# Fitting a minibinder to lactoylglutathione lyase

This site on lactoylglutathione lyase from Eubacteriales poses a problem of mixed chemistry. Aromatic rings and methionines offer a greasy surface to cover, but charged and amide side chains lie among them. A binder must bury the hydrophobic groups while leaving the polar ones a partner or access to water.

All structures and binding outcomes here are computed predictions rather than measured results.

Target sequence: MIKGISHIGFDVKNMEAMLDFYCNALGMKKKFSMTFSQALRKMQSEPQAEMNEELTGFMQYLGQMGDKEWFVYLEMAPNQLIELFYQYGEKKELPDIKQYYGYQHFSLEVDNIHELWDRVCQYGIKPDSPIRKGVDGTYQFWLTDPDGNHFEVMEYTKESLQITGDE

Starting minibinder, 86 residues: SSNKLTYDESKEIFLNLVKQQMVLESGGDADEADEIDEEEAQEYASNSKLFKGIDIKSPEFEEQVNDLHLTMQDPARDAFLTVFRR

Backbone model:
Amino acid sequence: MIKGISHIGFDVKNMEAMLDFYCNALGMKKKFSMTFSQALRKMQSEPQAEMNEELTGFMQYLGQMGDKEWFVYLEMAPNQLIELFYQYGEKKELPDIKQYYGYQHFSLEVDNIHELWDRVCQYGIKPDSPIRKGVDGTYQFWLTDPDGNHFEVMEYTKESLQITGDE
Amino acid sequence: SSNKLTYDESKEIFLNLVKQQMVLESGGDADEADEIDEEEAQEYASNSKLFKGIDIKSPEFEEQVNDLHLTMQDPARDAFLTVFRR
């Protein structure tokens, strides 16, 4: 049975700013991280049923990248993580106007939305919206991280449709 | 840490990947890659499906290696996570 979302992954443009935002401003904890060489050693510690040219090439790439940092897992709550990958090739920016179906946003549940609001404002972050109680019965406001990912912060009430469901 | 590579880092990574591929295809030992010079590696890369269009002498070299990173990192991640989560 599905138990929830394990993690949300990002290719990161500005890792220093992203780590500062999620760890220091939002209070998440680094769970673990790996360099390319650490990841290679992990792969080599498991017997491979069959090596092929493609897998060999990836392992060689990991070796050449060496001790450069590759990814970080941040824990927002028990067993709920954000996965940040150091992207060493620059990707193109998304267009201002979306022309494709796809991903929209994520939302973080908090136990005290006003406490988090005060924390991020005191850290120097300007939220994208005020705190509102929506027609769905849930308190929320919006944030944008340093790489431009837009997300909700929300606190449930007993009236929240996500809790009550359809009547 | 910065996730930006210098020209020298990019060049070293590219040439070593090419040399390792050359040794692999010839059936040689990994140590034989050290005997391949830069000119040999570039000539191989120019005729290779994996590395064609990348030229260390080109003013666009850094952009070309950038594209290599884009094609390598996602599949390498998928391969790693497949093993990591077994």

The binder meets the site through its N-terminal loop and helices 1 and 4. Target residues are labelled as such below, and all others belong to the binder. Each mutant is made from, and compared with, the incumbent, meaning the best design so far.

## L24H/A76L/A79S

The L24H/A76L/A79S mutant is expected to be a much weaker binder. In the incumbent, Ala76 of helix 4 rests on target Phe58, while Ala79 and Leu24 only graze the site. Leucine may crowd the space that alanine fits, but the mutant has no reliable bound model to confirm this.

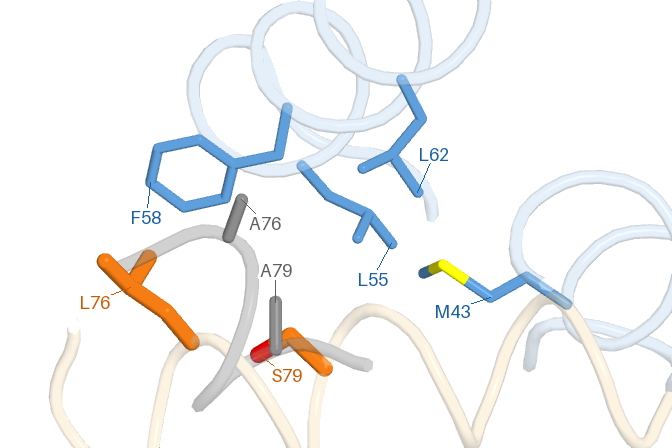
A76L and A79S overlaid on the incumbent's pose near target Met43, Leu55 and Phe58, with old side chains gray, new ones orange and target residues blue. These views use one predicted model apiece and draw its polar contacts as dashes; the discussion ignores those that don't recur across predictions.

## K4L/M72W/Q73M

K4L/M72W/Q73M is disfavored by the calculation. Lys4 is peripheral, but in helix 4, Met72 lies against target Phe58 and Tyr61, and Gln73 hydrogen-bonds to that tyrosine. The new contacts are uncertain; plausibly tryptophan is too bulky, or methionine is a poor substitute for the amide.

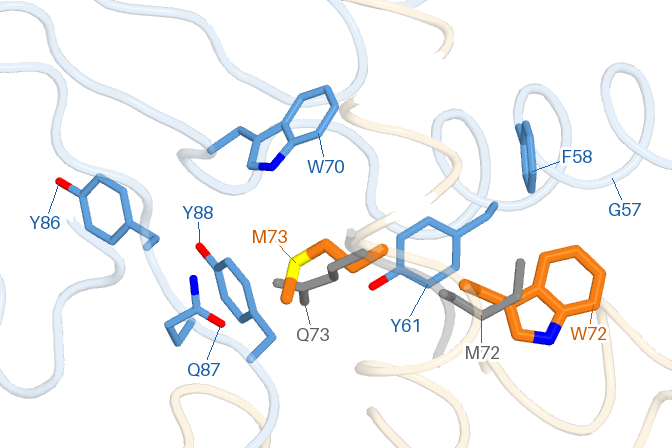
M72W and Q73M beside target Phe58, Tyr61 and Tyr88.

## Q20E/F80N

With Q20E/F80N, predicted binding falls sharply. Gln20 touches target Gln64, while Phe80 nestles among target Ala39, Met43, Trp70 and Phe71. The mutant cannot be placed reliably. Putting a small amide in that hydrophobic pocket is a likely cost, though the new charge at position 20 could contribute.

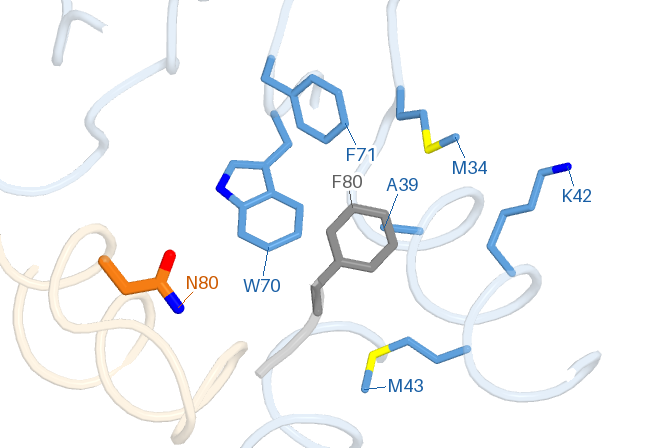
F80N overlaid on the incumbent's pose among target Ala39, Met43, Trp70 and Phe71.

## N3F/L70N/M72Y

N3F/L70N/M72Y is strongly disfavored. Asn3 normally ties the N-terminal loop to the backbone of target Val12 and Gln87, through hydrogen bonds that a phenyl ring cannot make. Leu70 covers target Gly89, Glu90 and Lys91. Disturbing either, or enlarging Met72, could explain why no clear binding mode emerges.

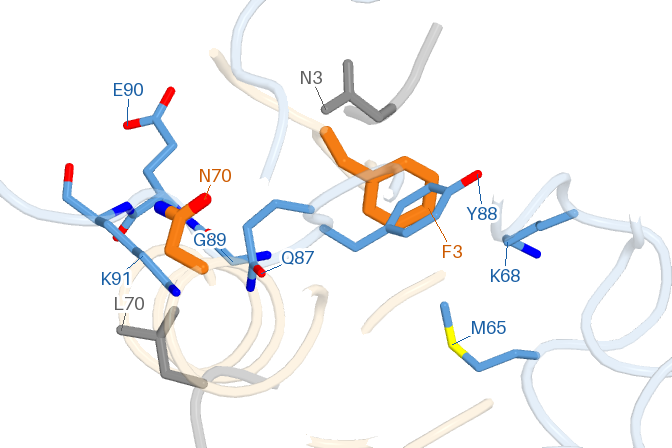
N3F and L70N superposed on the incumbent's pose, near target Gln87 through Lys91.

## L5V/L17F

L5V/L17F is expected to bind far more weakly. Leu5 reaches from the loop to target Lys68 and Tyr88, and Leu17 from helix 1 to target Tyr61 and Gln64. Both substitutions stay hydrophobic, which suggests a problem of shape, although the mutant's placement is unresolved.

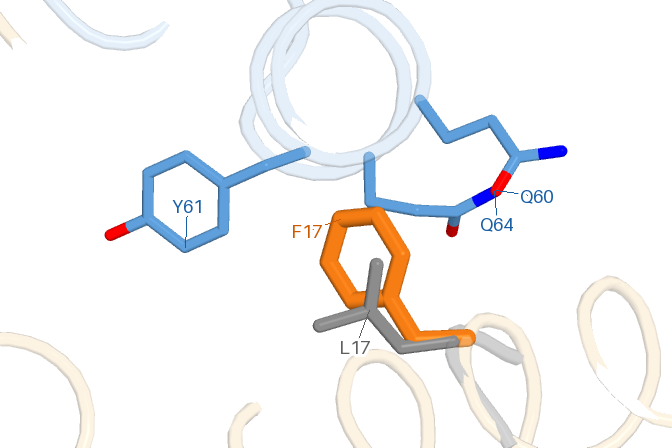
L17F overlaid on the incumbent's pose beside target Gln60, Tyr61 and Gln64.

## E9Y/I13L/L70Y

For E9Y/I13L/L70Y, the calculation predicts much weaker binding. The substitutions remove the charge that pairs Glu9 with target Lys68, reshape the side chain touching target Met65, and put a ring at position 70. Without a dependable complex, the lost salt bridge is only one candidate explanation.

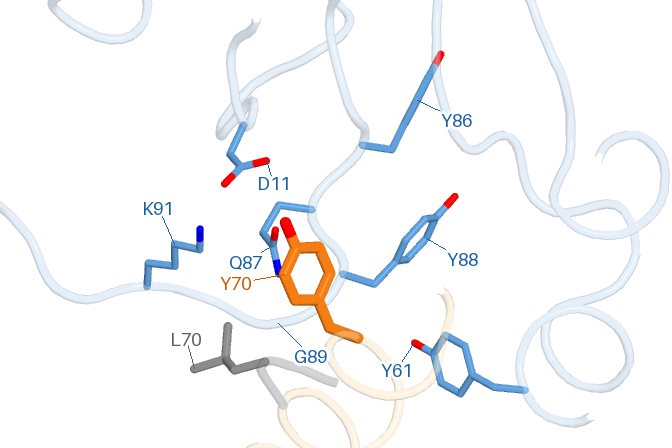
L70Y superposed on the incumbent's pose near target Gln87, Gly89 and Lys91.

## H69F/L70Y

The H69F/L70Y pair is disfavored. His69 in helix 4 hydrogen-bonds to target Tyr61 and contacts target Met65 and Tyr88. Phenylalanine keeps a ring but cannot form that bond. The new geometry is uncertain, and the tyrosine at position 70 may share responsibility.

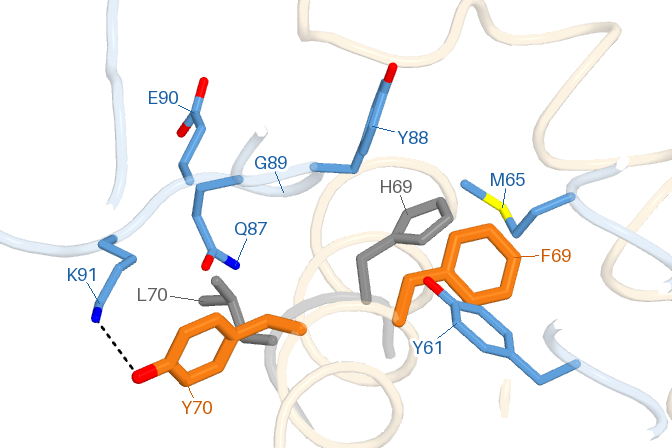
H69F and L70Y with target Tyr61, Met65, Tyr88 and Gly89.

## L70V/Q73D/A76R

L70V/Q73D/A76R gives a far weaker predicted binder. Gln73 and Ala76 face target aromatics, including Tyr61 and Phe58, and both become charged. No trustworthy arrangement is found, but stripping water from charges against those rings would probably be costly.

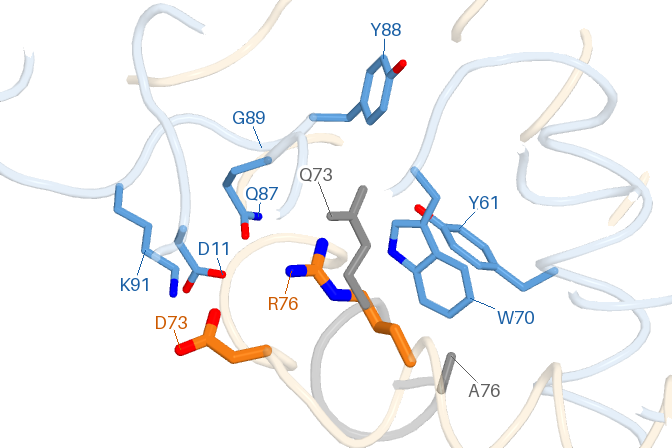
Q73D and A76R overlaid on the incumbent's pose near target Tyr61, Trp70 and Tyr88.

## N16S/L17Y/Q73M

N16S/L17Y/Q73M is heavily disfavored, leaving the starting design as the incumbent. Asn16 hydrogen-bonds to target Gln64, while Leu17 and Gln73 both meet target Tyr61. The new contacts cannot be assigned, though a ring at 17 and methionine at 73 have each appeared in a disfavored mutant before.

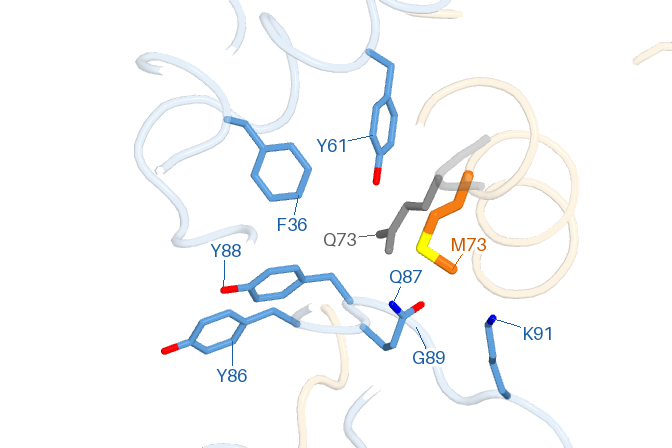
Q73M beside target Phe36, Tyr61 and Tyr88.

## Q20N/P75G

Q20N/P75G is expected to be a much stronger binder and becomes the incumbent. Both positions lose contact: Asn20 only brushes target Gln60 and Gln64, and Gly75 scarcely reaches target Phe58, where proline rested. Elsewhere, Ala76 gains target Leu62, Leu70 gains target Gln87, and Asp74 escapes the like charge of target Asp11, although His69 loses some packing.

Proline strains a helix, so its removal may let helix 4 settle better. Neither substitution is tested alone, however.

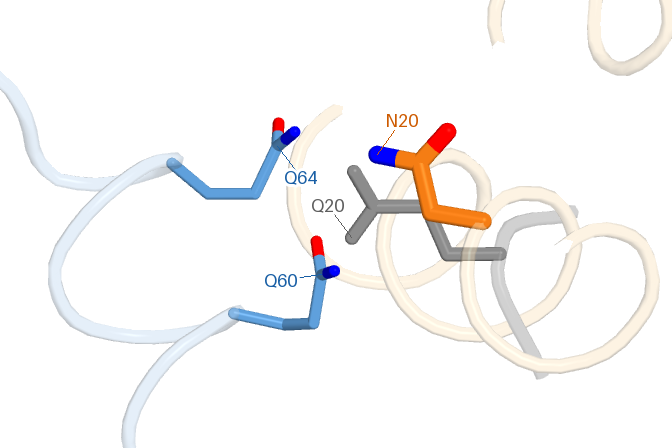
Q20N beside target Gln60 and Gln64.

## E63K/L81E

E63K/L81E leaves predicted binding about level, so the incumbent stays. Position 63 in helix 4 makes no lasting contact with either charge. Leu81 hardly meets target Glu83, and glutamate there brings like charges together. The repulsion appears tolerable, perhaps because water screens it.

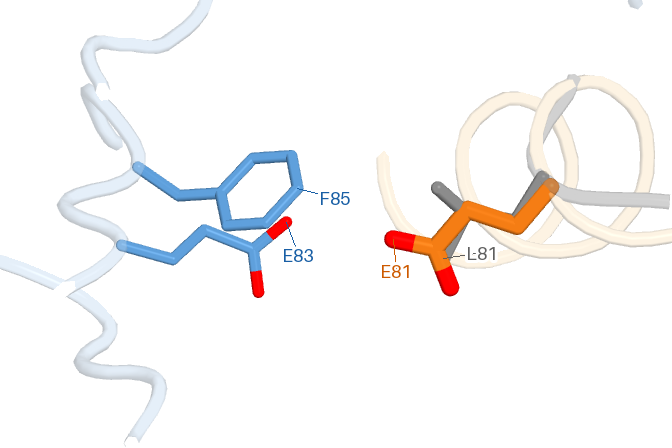
L81E near target Glu83 and Phe85.

## S2V/R77I

S2V/R77I is expected to weaken binding. Ile77 preserves arginine's packing on target Trp70 and Phe85 but loses the salt bridge to target Asp11. Val2 stays marginal, while its neighbor Asn3 loses hydrogen bonds to the backbone of target Val12 and Lys13. These polar losses may outweigh the packing gained elsewhere.

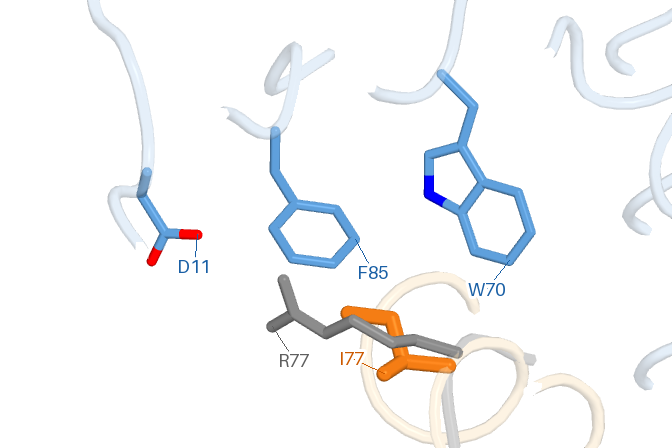
R77I with target Asp11, Trp70 and Phe85.

## N16G/L17V/L81E

N16G/L17V/L81E is favored by the calculation, and all three substitutions carry forward. Gly16 gives up a hydrogen bond to target Gln64, while the smaller Val17 still touches target Gln60, Tyr61 and Gln64. Nearby, Ile13 gains target Met65, Asn20 gains target Gln60, and Gln21 bonds to the backbone of target Glu53.

Smaller side chains may let helix 1 sit more snugly. Glu81 again lies near target Glu83 and may simply be a passenger.

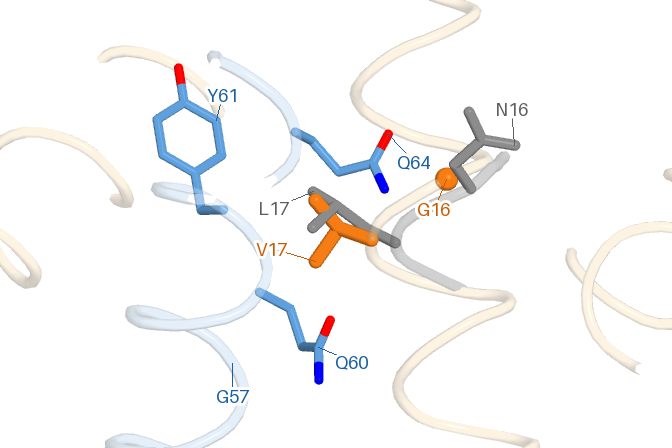
N16G and L17V facing target Gln60, Tyr61 and Gln64.

## Q21M/M72L

Q21M/M72L is neither favored nor disfavored, and is not kept. Met21 trades glutamine's hydrogen bonds to target Glu53 and Thr56 for packing on target Glu53 and Gly57. Leu72 holds target Phe58 and Tyr61 but loses target Gly57. Other gains, such as Leu24 meeting target Gln60, may offset losses such as the Glu9 salt bridge.

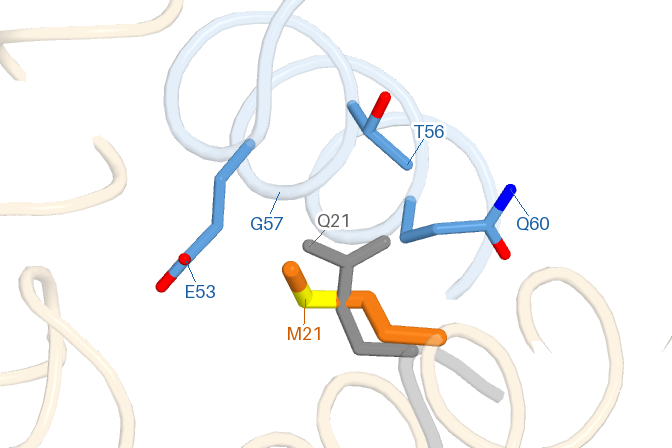
Q21M beside target Glu53, Thr56, Gly57 and Gln60.

## E12K/M72L/D78Y

After E12K/M72L/D78Y, expected binding is far weaker. Glu12 only skims target Gln64, Asp78 has no steady partner, and M72L was tolerated in the previous mutant. The incumbent's contacts do not explain this result, and the mutant yields no convincing complex.

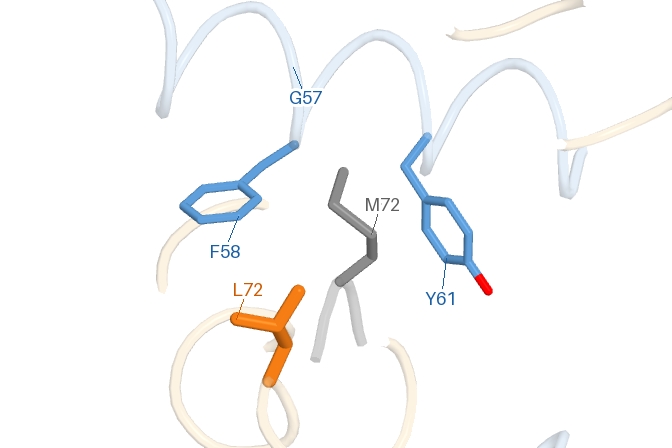
M72L overlaid on the incumbent's pose against target Gly57, Phe58 and Tyr61.

## Q21M/E25K/L70I

The Q21M/E25K/L70I mutant is expected to be a stronger binder and replaces the incumbent. Met21 spreads over target Glu53, Thr56, Gly57 and Gln60. Ile70 retains target Gly89 and Lys91, while Gln73 gains target Phe36 and Val83 gains target Met43.

Lys25 makes no persistent contact, but it removes an acid that sat near target Glu53. Relieving that repulsion may help, though its share cannot be separated from the packing changes.

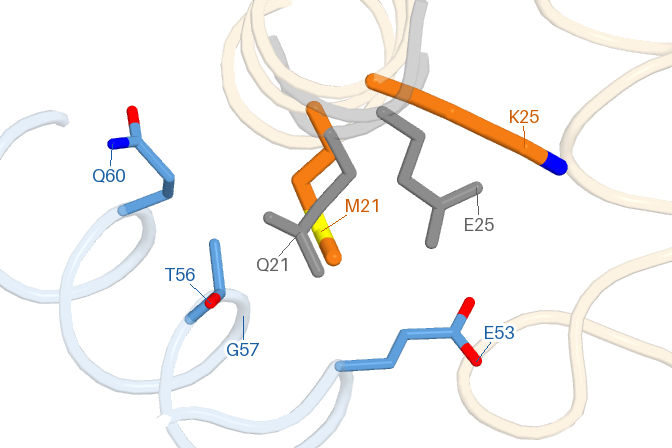
Q21M and E25K with target Glu53, Thr56, Gly57 and Gln60.

## L24R/V83P

L24R/V83P is strongly disfavored by the calculation. Leu24 leans on target Gln60, and Val83 on target Met43 and Glu46. The mutant's position is uncertain. Proline could distort the end of helix 4, and arginine may fit poorly in leucine's place.

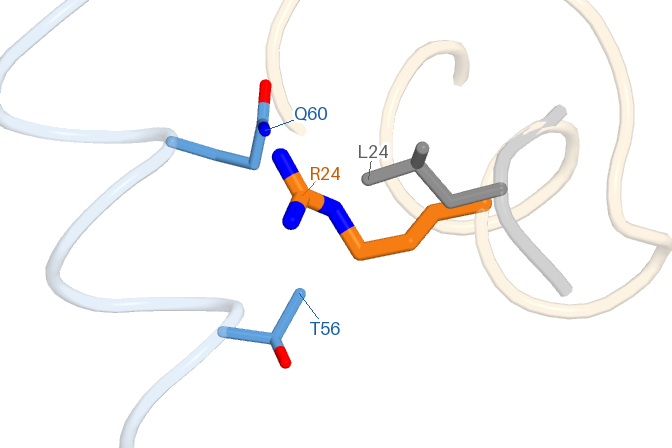
L24R superposed on the incumbent's pose near target Thr56 and Gln60.

## The resulting design

The best design overall carries N16G/L17V/Q20N/Q21M/E25K/L70I/P75G/L81E. It is expected to bind much more strongly than the start, and its interface is modelled with confidence.

Sequence: SSNKLTYDESKEIFLGVVKNMMVLKSGGDADEADEIDEEEAQEYASNSKLFKGIDIKSPEFEEQVNDLHITMQDGARDAFETVFRR

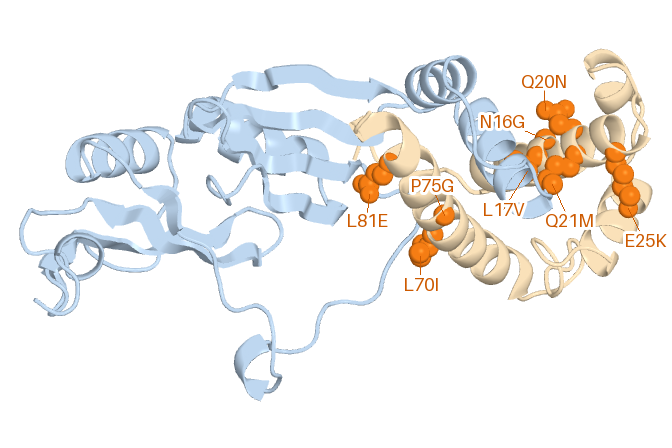
The whole final complex, with the target pale blue, the binder pale orange and substituted side chains as orange spheres.

## What this target wants

The predictions favor a helix 4 that covers the target's aromatic surface: a ring at 80 for the pocket around target Met43 and Phe71, a nonaromatic hydrophobe at 72, a small residue at 76, and leucine or isoleucine at 70. They also favor keeping polar anchors. His69 and Gln73 bond to target Tyr61, Asn3 to the target backbone, Arg77 to target Asp11, and Glu9 to target Lys68. Along helix 1, the preferred combination has compact residues at 16, 17 and 20, methionine at 21, and no acid at 25.

The calculation disfavors mutants with aromatic rings at 17, 70 or 72, bulk at 76, or proline at 83, and it favors one that removes proline at 75. Because every substitution came with others, these preferences are inferences from combinations.